Interviewer: How does a small helical binder grip a surface made largely of loops, where acidic side chains and exposed backbone lie among aromatic rings? That is the problem at this site on bacterial Proteophosphoglycan 5.

Target sequence: MIVLDLPSPHALRGGWAALAAVYAGRGWTDVRALPDRWLYHDGGGNWATLRFHDASRAVLFGHDHEYSETYFGAAAEYFGEEETDLLAGAPDWWSADLDPSPSGEWIGFIYGWDGSTWRRAPYAKPDGFDSVGLIRACSLEGTGFLAEFAQEALGLVGDPDPEALAALVAADADITPALLEAVVPGWDIAAGVAAGRAFLAHGGASGARGPNQPARG

Starting minibinder, 71 residues: SKEEKRKRRKEIYRLAYEEVREYYEENRDDIGKGKDEKVQEFEDRYPFLDDADKEFVRDMFEGWIKWYGEE

The two are predicted to dock like this:
């Protein structure tokens, strides 16, 4: 297995929830939390899904329609390519519930989070994760990506206040109407708040860093 | 060629994604409504789609409805 240097699911929650809230403010649900997973789409056919297996384990999988050179399962047959075993050496729980999102047979990467470390199968071909843009989208701290992404897909007029964006992300899915209004005044704030708050069901710092954990421990 | 087939099928994926997104936006109050009609319109618009392409496109629509249409 290859160890990956990626933000934990906990570290991704704030930005992912903020992005979902902005999307839902215009009635778009391409980025959202479901009972057992978080969905991300970049608006151009590239996607990632983070599926929670339990409180500490999750699987991140997705596809870039242009830059994934790894073809897994049915995608290898459809494209006429040599299959890349994205599950090579993986524990069984990685594949236990790999229900395809819009094109499940088009998975280009599968990464497992075991509660402390991201891992992937060994392969040499580019899997497309870097170009999917999930990490950049979730890092809304004064970056242009949220504003650009929202502006192009959702018709955002003018630049959001960078301080408001940072505060929205820092809420870590505990989004209030005031936080969202400051970023996208006049949008459907109730829908956006509900969409962002749906992320509270998962990705908390459970077990990793509770303030009430035994001293020493 | 193999490379031409791969490029063609990646373009079909991109076109299908745009169609599914448009369908979702137009029908978000009653997701699933008119899905078969929309898929047929897509297939009629692109008569070069083979059976594997059509199956892929139908699977994409069904996956989107399952994951983005619930709630």
């Amino acid at each position: 297995m290859i160890v990956l240097d990626l933000p934990s699911p906990h570290a991704l929650r704030g930005g992912w929830a903020a992005l979902a809230a902005v999307y839902a403010g215009r009635g778009w649900t391409d980025v959202r939390a479901l009972p057992d997973r978080w969905l991300y789409h970049d608006g151009g056919g590239n996607w990632a899904t983070l599926r929670f297996h339990d409180a500490s384990r999750a699987v991140l999988f997705g596809h870039d329609h242009e830059y994934s050179e790894t073809y897994f399962g049915a995608a290898a047959e459809y494209f006429g390519e040599e299959e890349t075993d994205l599950l090579a050496g993986a524990p069984d729980w990685w594949s236990a519930d790999l229900d395809p999102s819009p094109s499940g047979e088009w998975i280009g990467f599968i990464y497992g989070w075991d509660g402390s470390t991201w891992r992937r199968a060994p392969y040499a071909k580019p899997d497309g994760f870097d170009s999917v843009g999930l990490i950049r989208a979730c890092s809304l701290e004064g970056t242009g990506f949220l504003a650009e992404f929202a502006q192009e897909a959702l018709g955002l007029v003018g630049d959001p206040d960078p301080e408001a964006l940072a505060a929205l992300v820092a809420a870590d899915a505990d989004i209030t109407p005031a936080l969202l209004e400051a970023v996208v005044p006049g949008w459907d704030i109730a829908a956006g708040v509900a969409a962002g708050r749906a992320f509270l069901a998962h990705g908390g710092a459970s077990g990793a860093r509770g303030p009430n954990q035994p001293a020493r421990g | 060629s193999k490379e031409e087939k791969r490029k063609r099928r990646k373009e079909i994926y991109r076109l299908a994604y745009e169609e599914v997104r448009e369908y979702y936006e137009e029908n978000r109050d009653d997701i699933g409504k008119g899905k078969d009609e929309k898929v047929q319109e897509f297939e009629d618009r692109y008569p070069f789609l083979d059976d594997a392409d059509k199956e892929f496109v139908r699977d994409m629509f069904e996956g989107w409805i399952k994951w983005y249409g619930e709630e």

Designer: All structures and outcomes here are computed, not measured. The binder starts with helix 1 running from the target's Glu81 and Phe79 toward its Trp28, while helix 3 meets the target's Tyr78, His41 and Pro102.

Interviewer: What is the expected effect of E25F in the first trial?

Designer: It is expected to enhance binding greatly, and it is carried forward. In helix 1, Glu25 rests against the target's Trp28, whereas Phe25 only grazes its Gly43. The binder shifts, its Tyr13 gains a hydrogen bond to the target's Glu105, and its Asp59 no longer sits near that like charge. The benefit may come from this repositioning more than from the ring's own contact.

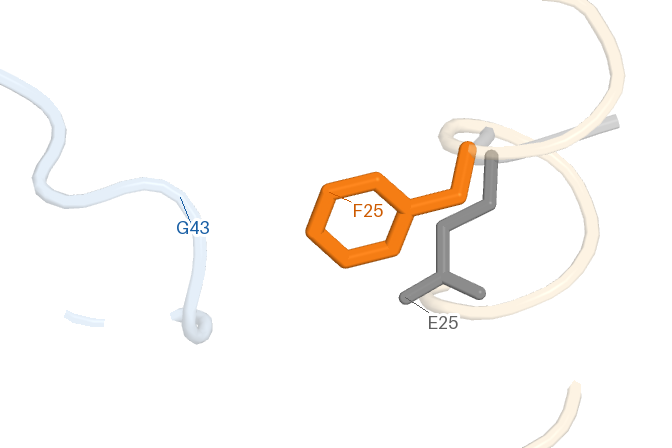
E25F near target Gly43, with the old binder laid onto the new pose; the old side chain is gray, the new one orange and target residues blue. In every panel, a dashed line is a polar contact in that particular model; the text follows the consensus of the predictions, so the two can differ.

Interviewer: Does R6K compromise binding relative to the best design so far?

Designer: Yes, predicted binding is weaker. Arg6, in helix 1, hydrogen-bonds to the backbone of the target's Gly80, while lysine forms a salt bridge with its Glu81 instead. The binder's Trp67 and Tyr68 also lose hydrogen bonds to the target's Asp30, which may outweigh the new charge pair.

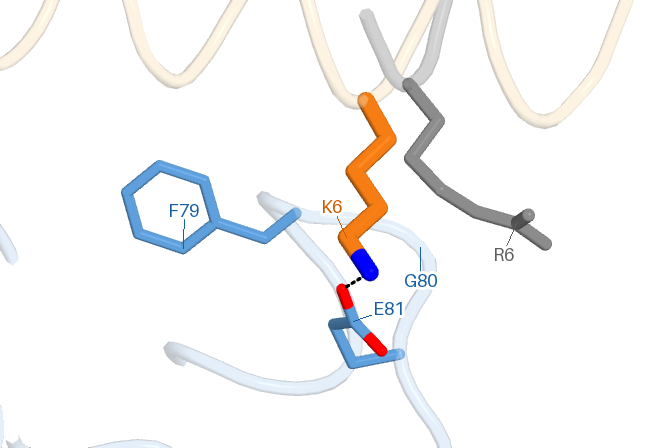
R6K beside target Phe79, Gly80 and Glu81.

Interviewer: Would F56Q be a step backward?

Designer: Yes, modelled binding worsens. Phe56, in helix 3, lies against the target's Tyr78 and Phe79. Glutamine keeps Tyr78, reaches Trp106 and hydrogen-bonds to the Gly104 backbone. But the pose moves, and the binder's Lys10 loses its salt bridge to the target's Glu81. In this setting, the polar bond apparently fails to repay the lost contacts.

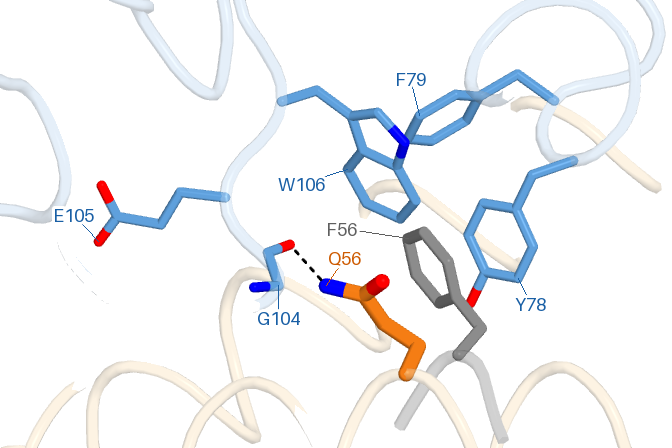
F56Q among target Tyr78, Phe79, Gly104, Glu105 and Trp106.

Interviewer: What should we expect from R6I/R9T?

Designer: Much weaker predicted binding. Both new helix 1 side chains still touch the target, Ile6 at Glu81 and Thr9 at Tyr78 and Phe79. However, the arginines' hydrogen bonds to the target's Gly80 and Tyr78 backbone disappear, and the binder shifts. The blame cannot be divided between the two substitutions.

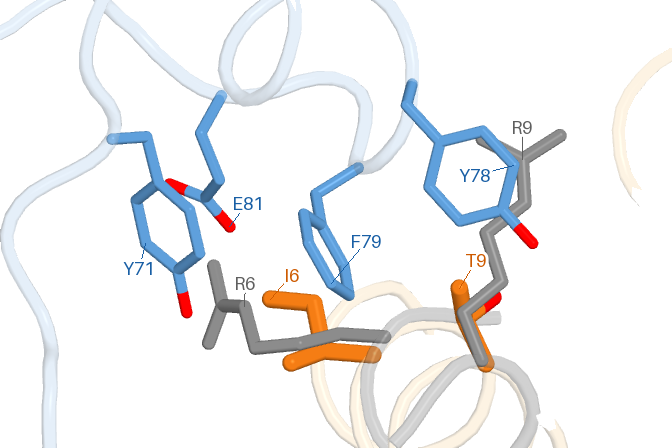
R6I/R9T near target Tyr71, Tyr78, Phe79 and Glu81, with the old binder laid onto the new pose.

Interviewer: Does K10L compromise binding?

Designer: Yes, in the prediction it does. Lys10, in helix 1, lies on the target's Phe79 and pairs with its Glu81. Leucine keeps only the ring contact, suggesting that this acidic patch rewards a positive tip as well as a hydrocarbon stem.

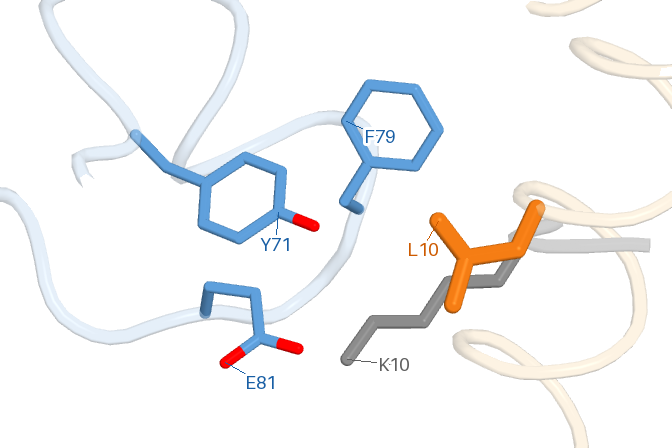
K10L beside target Tyr71, Phe79 and Glu81.

Interviewer: Would R9E set the binder back?

Designer: Yes, predicted binding falls sharply, and the binder cannot be placed reliably. Arg9 lies along the target's Tyr78 and Phe79 and donates a hydrogen bond to the Tyr78 backbone. Glutamate cannot donate that bond, and it probably suffers from bringing negative charge toward an acidic region.

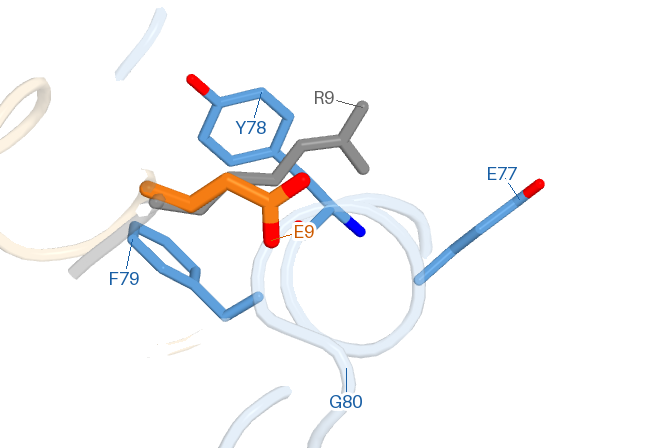
R9E with target Glu77, Tyr78, Phe79 and Gly80.

Interviewer: What is the expected effect of R28I?

Designer: Essentially none on predicted binding, so it is not kept. At this binder loop position, both arginine and isoleucine rest against the target's Trp28. The charge seems dispensable.

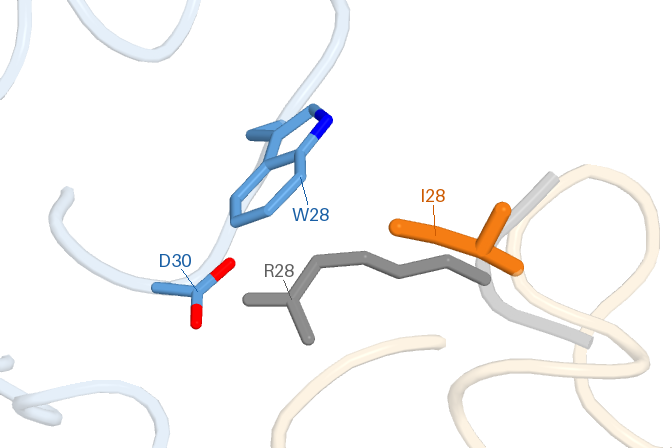
R28I near target Trp28 and Asp30.

Interviewer: Does Y17P/M60Q compromise binding?

Designer: Yes, severely in the model, which finds no dependable pose. Tyr17, in helix 1, covers the target's Gly44, Gly45 and His65 and hydrogen-bonds to the Gly44 backbone. Met60, in helix 3, touches the target's Glu105. Proline removes the ring and may disrupt the helix, but its effect cannot be separated from glutamine's.

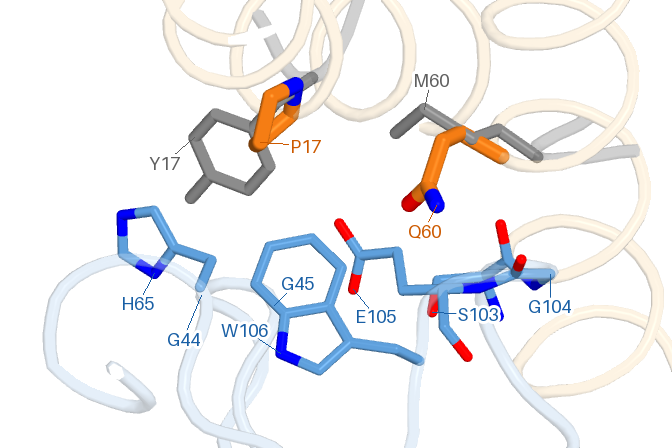
Y17P/M60Q laid onto the earlier pose, near target Gly44, Gly45, His65 and the Ser103 to Trp106 loop.

Interviewer: Would G63L be a step backward?

Designer: Yes, a large one for predicted binding. Gly63, in helix 3, just brushes the target's loop from Ser101 to Gly104. Leucine presses on Pro102, Gly104 and Glu105, the pose changes, and the binder's Tyr13 loses its hydrogen bond to that glutamate. Glycine probably leaves room that the loop needs.

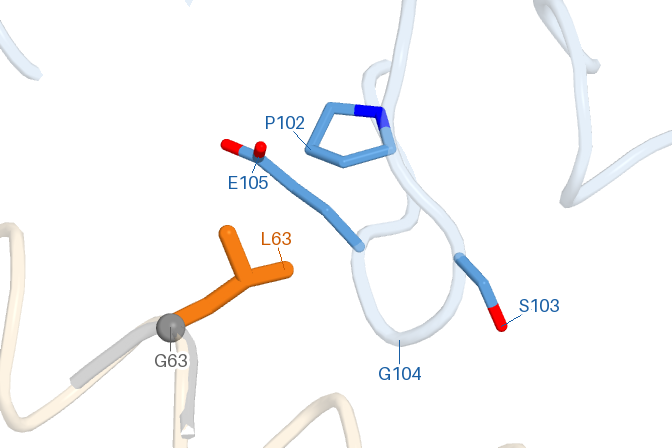
G63L against target Pro102, Ser103, Gly104 and Glu105, with the old binder laid onto the new pose.

Interviewer: What is R9K expected to do?

Designer: It is expected to diminish binding. Lysine keeps the charge and the contact with the target's Tyr78 and Phe79, but the backbone hydrogen bond goes and the binder shifts. Threonine lacks that bond too, which suggests that arginine's reach and hydrogen-bonding tip matter here.

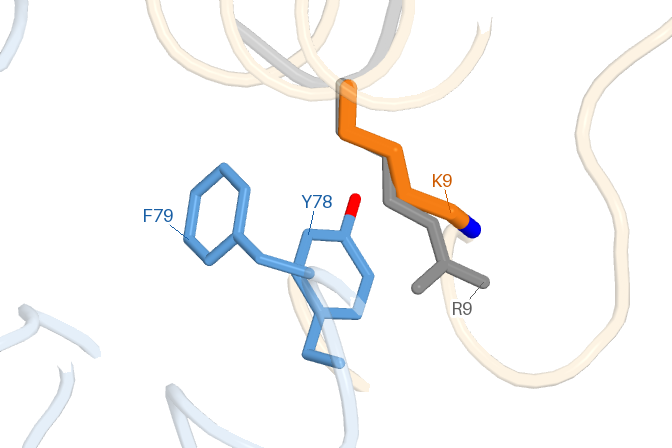
R9K beside target Tyr78 and Phe79, with the old binder laid onto the new pose.

Interviewer: Does Y13S/W67Y compromise binding?

Designer: Yes, predicted binding is far poorer, with no trustworthy placement. Tyr13, in helix 1, contacts the target's Phe79, Glu105 and Trp106. Trp67, in helix 3, nestles among its Leu39, Tyr40, His41, Trp47 and Pro102 and hydrogen-bonds to its Asp30 backbone. Both side chains shrink, so either loss could be responsible.

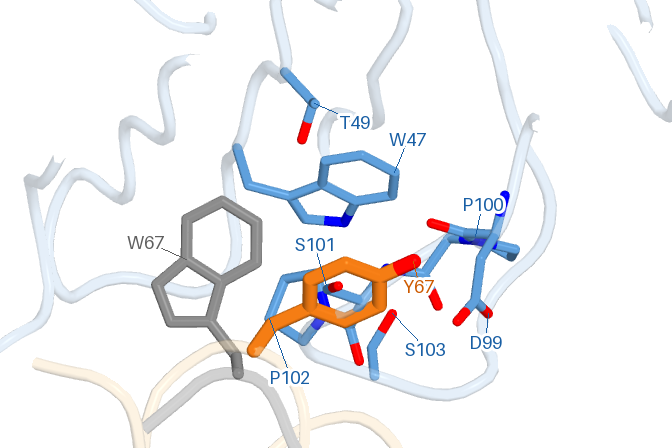
W67Y near target Trp47, Thr49 and Asp99 to Ser103, with the variant laid onto the earlier pose.

Interviewer: Would R6L/F25A be a step backward?

Designer: Yes, modelled binding worsens greatly. Leu6 trades the hydrogen bond to the target's Gly80 backbone for contact with its Phe79 and Glu81. Ala25 makes no lasting contact, where phenylalanine grazes the target's Gly43. Neither substitution is tested alone, so their shares are unknown.

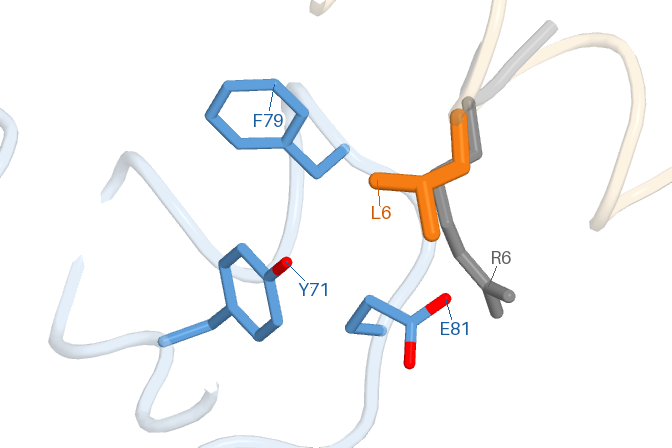
R6L near target Tyr71, Phe79 and Glu81, with the old binder laid onto the new pose.

Interviewer: What is the expected effect of R6K/G69T?

Designer: It is expected to enhance binding, and both substitutions are kept. Lys6 gives up the target's Gly80 backbone but forms salt bridges to its Glu69 and Glu81 and lies against its Tyr71, although the binder's Lys10 lets go of Glu81. In helix 3, Gly69 has no steady contact, and Thr69 only skims the target's Arg32. Since R6K alone fares worse, threonine appears to make the difference in this pairing, though its faint contact does not explain how.

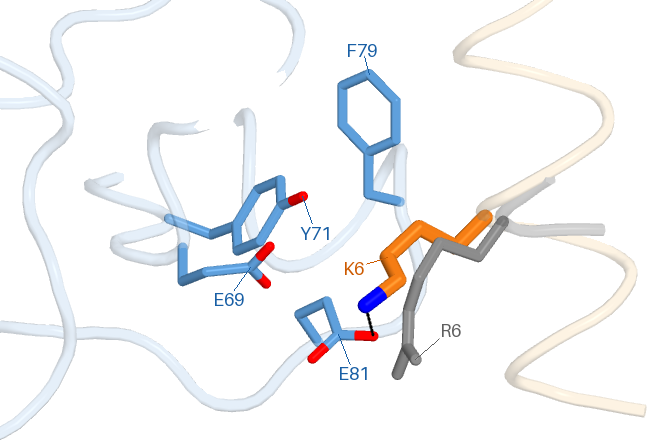
R6K among target Glu69, Tyr71, Phe79 and Glu81, with the old binder laid onto the new pose.

Interviewer: Does D53N compromise this new best design so far?

Designer: No, predicted binding roughly matches it, and Asp53 stays. Either side chain hydrogen-bonds from helix 3 to the target's Tyr78, so the negative charge seems unnecessary.

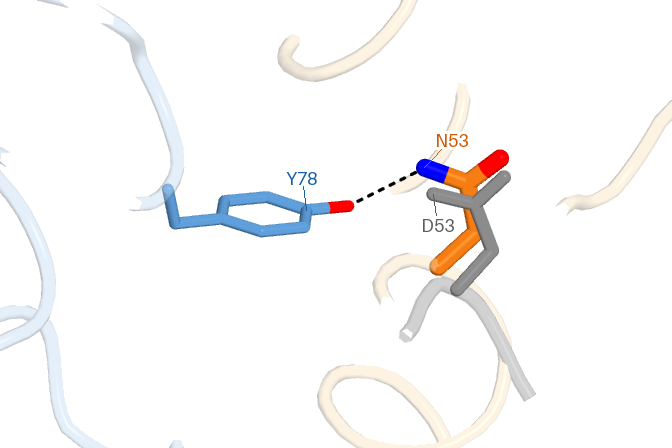
D53N beside target Tyr78.

Interviewer: Would F56Q be a step backward on this background?

Designer: No, it is a predicted step forward, and it is kept. Phe56 now lies on the target's Tyr78 and Trp106. Glutamine preserves both contacts and adds the hydrogen bond to the Gly104 backbone, while the binder's Trp64 gains one to the target's Glu105. Earlier, this substitution costs a contact with the target's Phe79 and moves the binder. Here it does neither, which may explain the reversal.

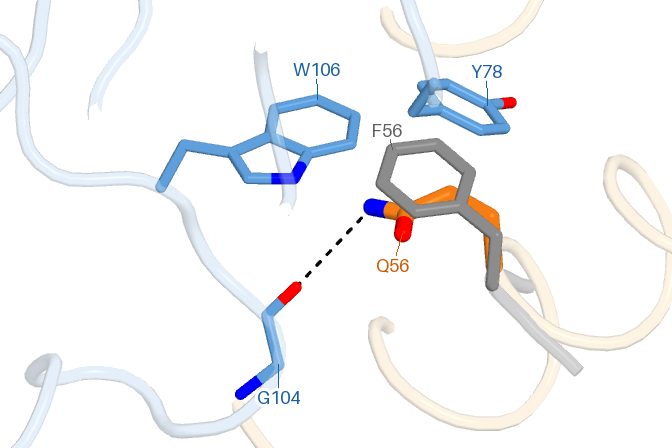
F56Q with target Tyr78, Gly104 and Trp106.

Interviewer: Which design is best overall?

Designer: The one carrying R6K/E25F/F56Q/G69T. Its interface is modelled with confidence, and it is predicted to bind far better than the start.

Final sequence: SKEEKKKRRKEIYRLAYEEVREYYFENRDDIGKGKDEKVQEFEDRYPFLDDADKEQVRDMFEGWIKWYTEE

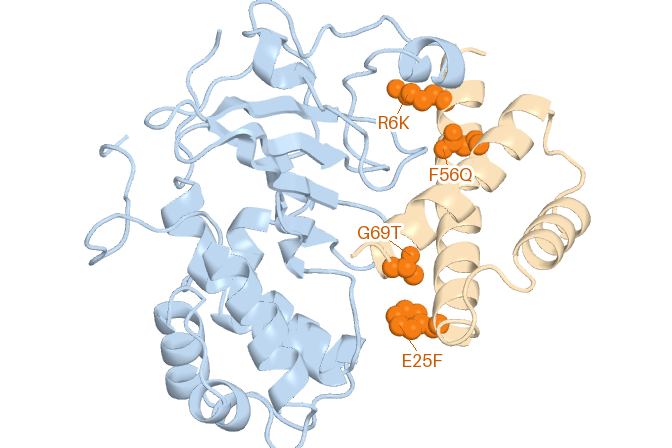
The final complex, with the target pale blue, the binder pale orange and side chains that differ from the start as orange spheres.

Interviewer: So what does this target want from a binder?

Designer: The predictions favor long, positive side chains at binder positions 6, 9 and 10, facing the target's Glu69, Glu81, Tyr78 and Phe79, with arginine specifically at 9. The binder's Tyr13, Tyr17, Trp64 and Trp67 supply broad aromatic contact, though none is tested alone. Phenylalanine is favored over glutamate at 25, and in the final model it rests on the target's Trp28. Lys6 is favored together with Thr69, and Gln56 only once that pair is present. Binder positions 28 and 53 tolerate the loss of charge. The predictions argue against an acid at 9, a purely hydrophobic side chain at 10, and bulk at 63, where glycine appears to leave room for the target's loop.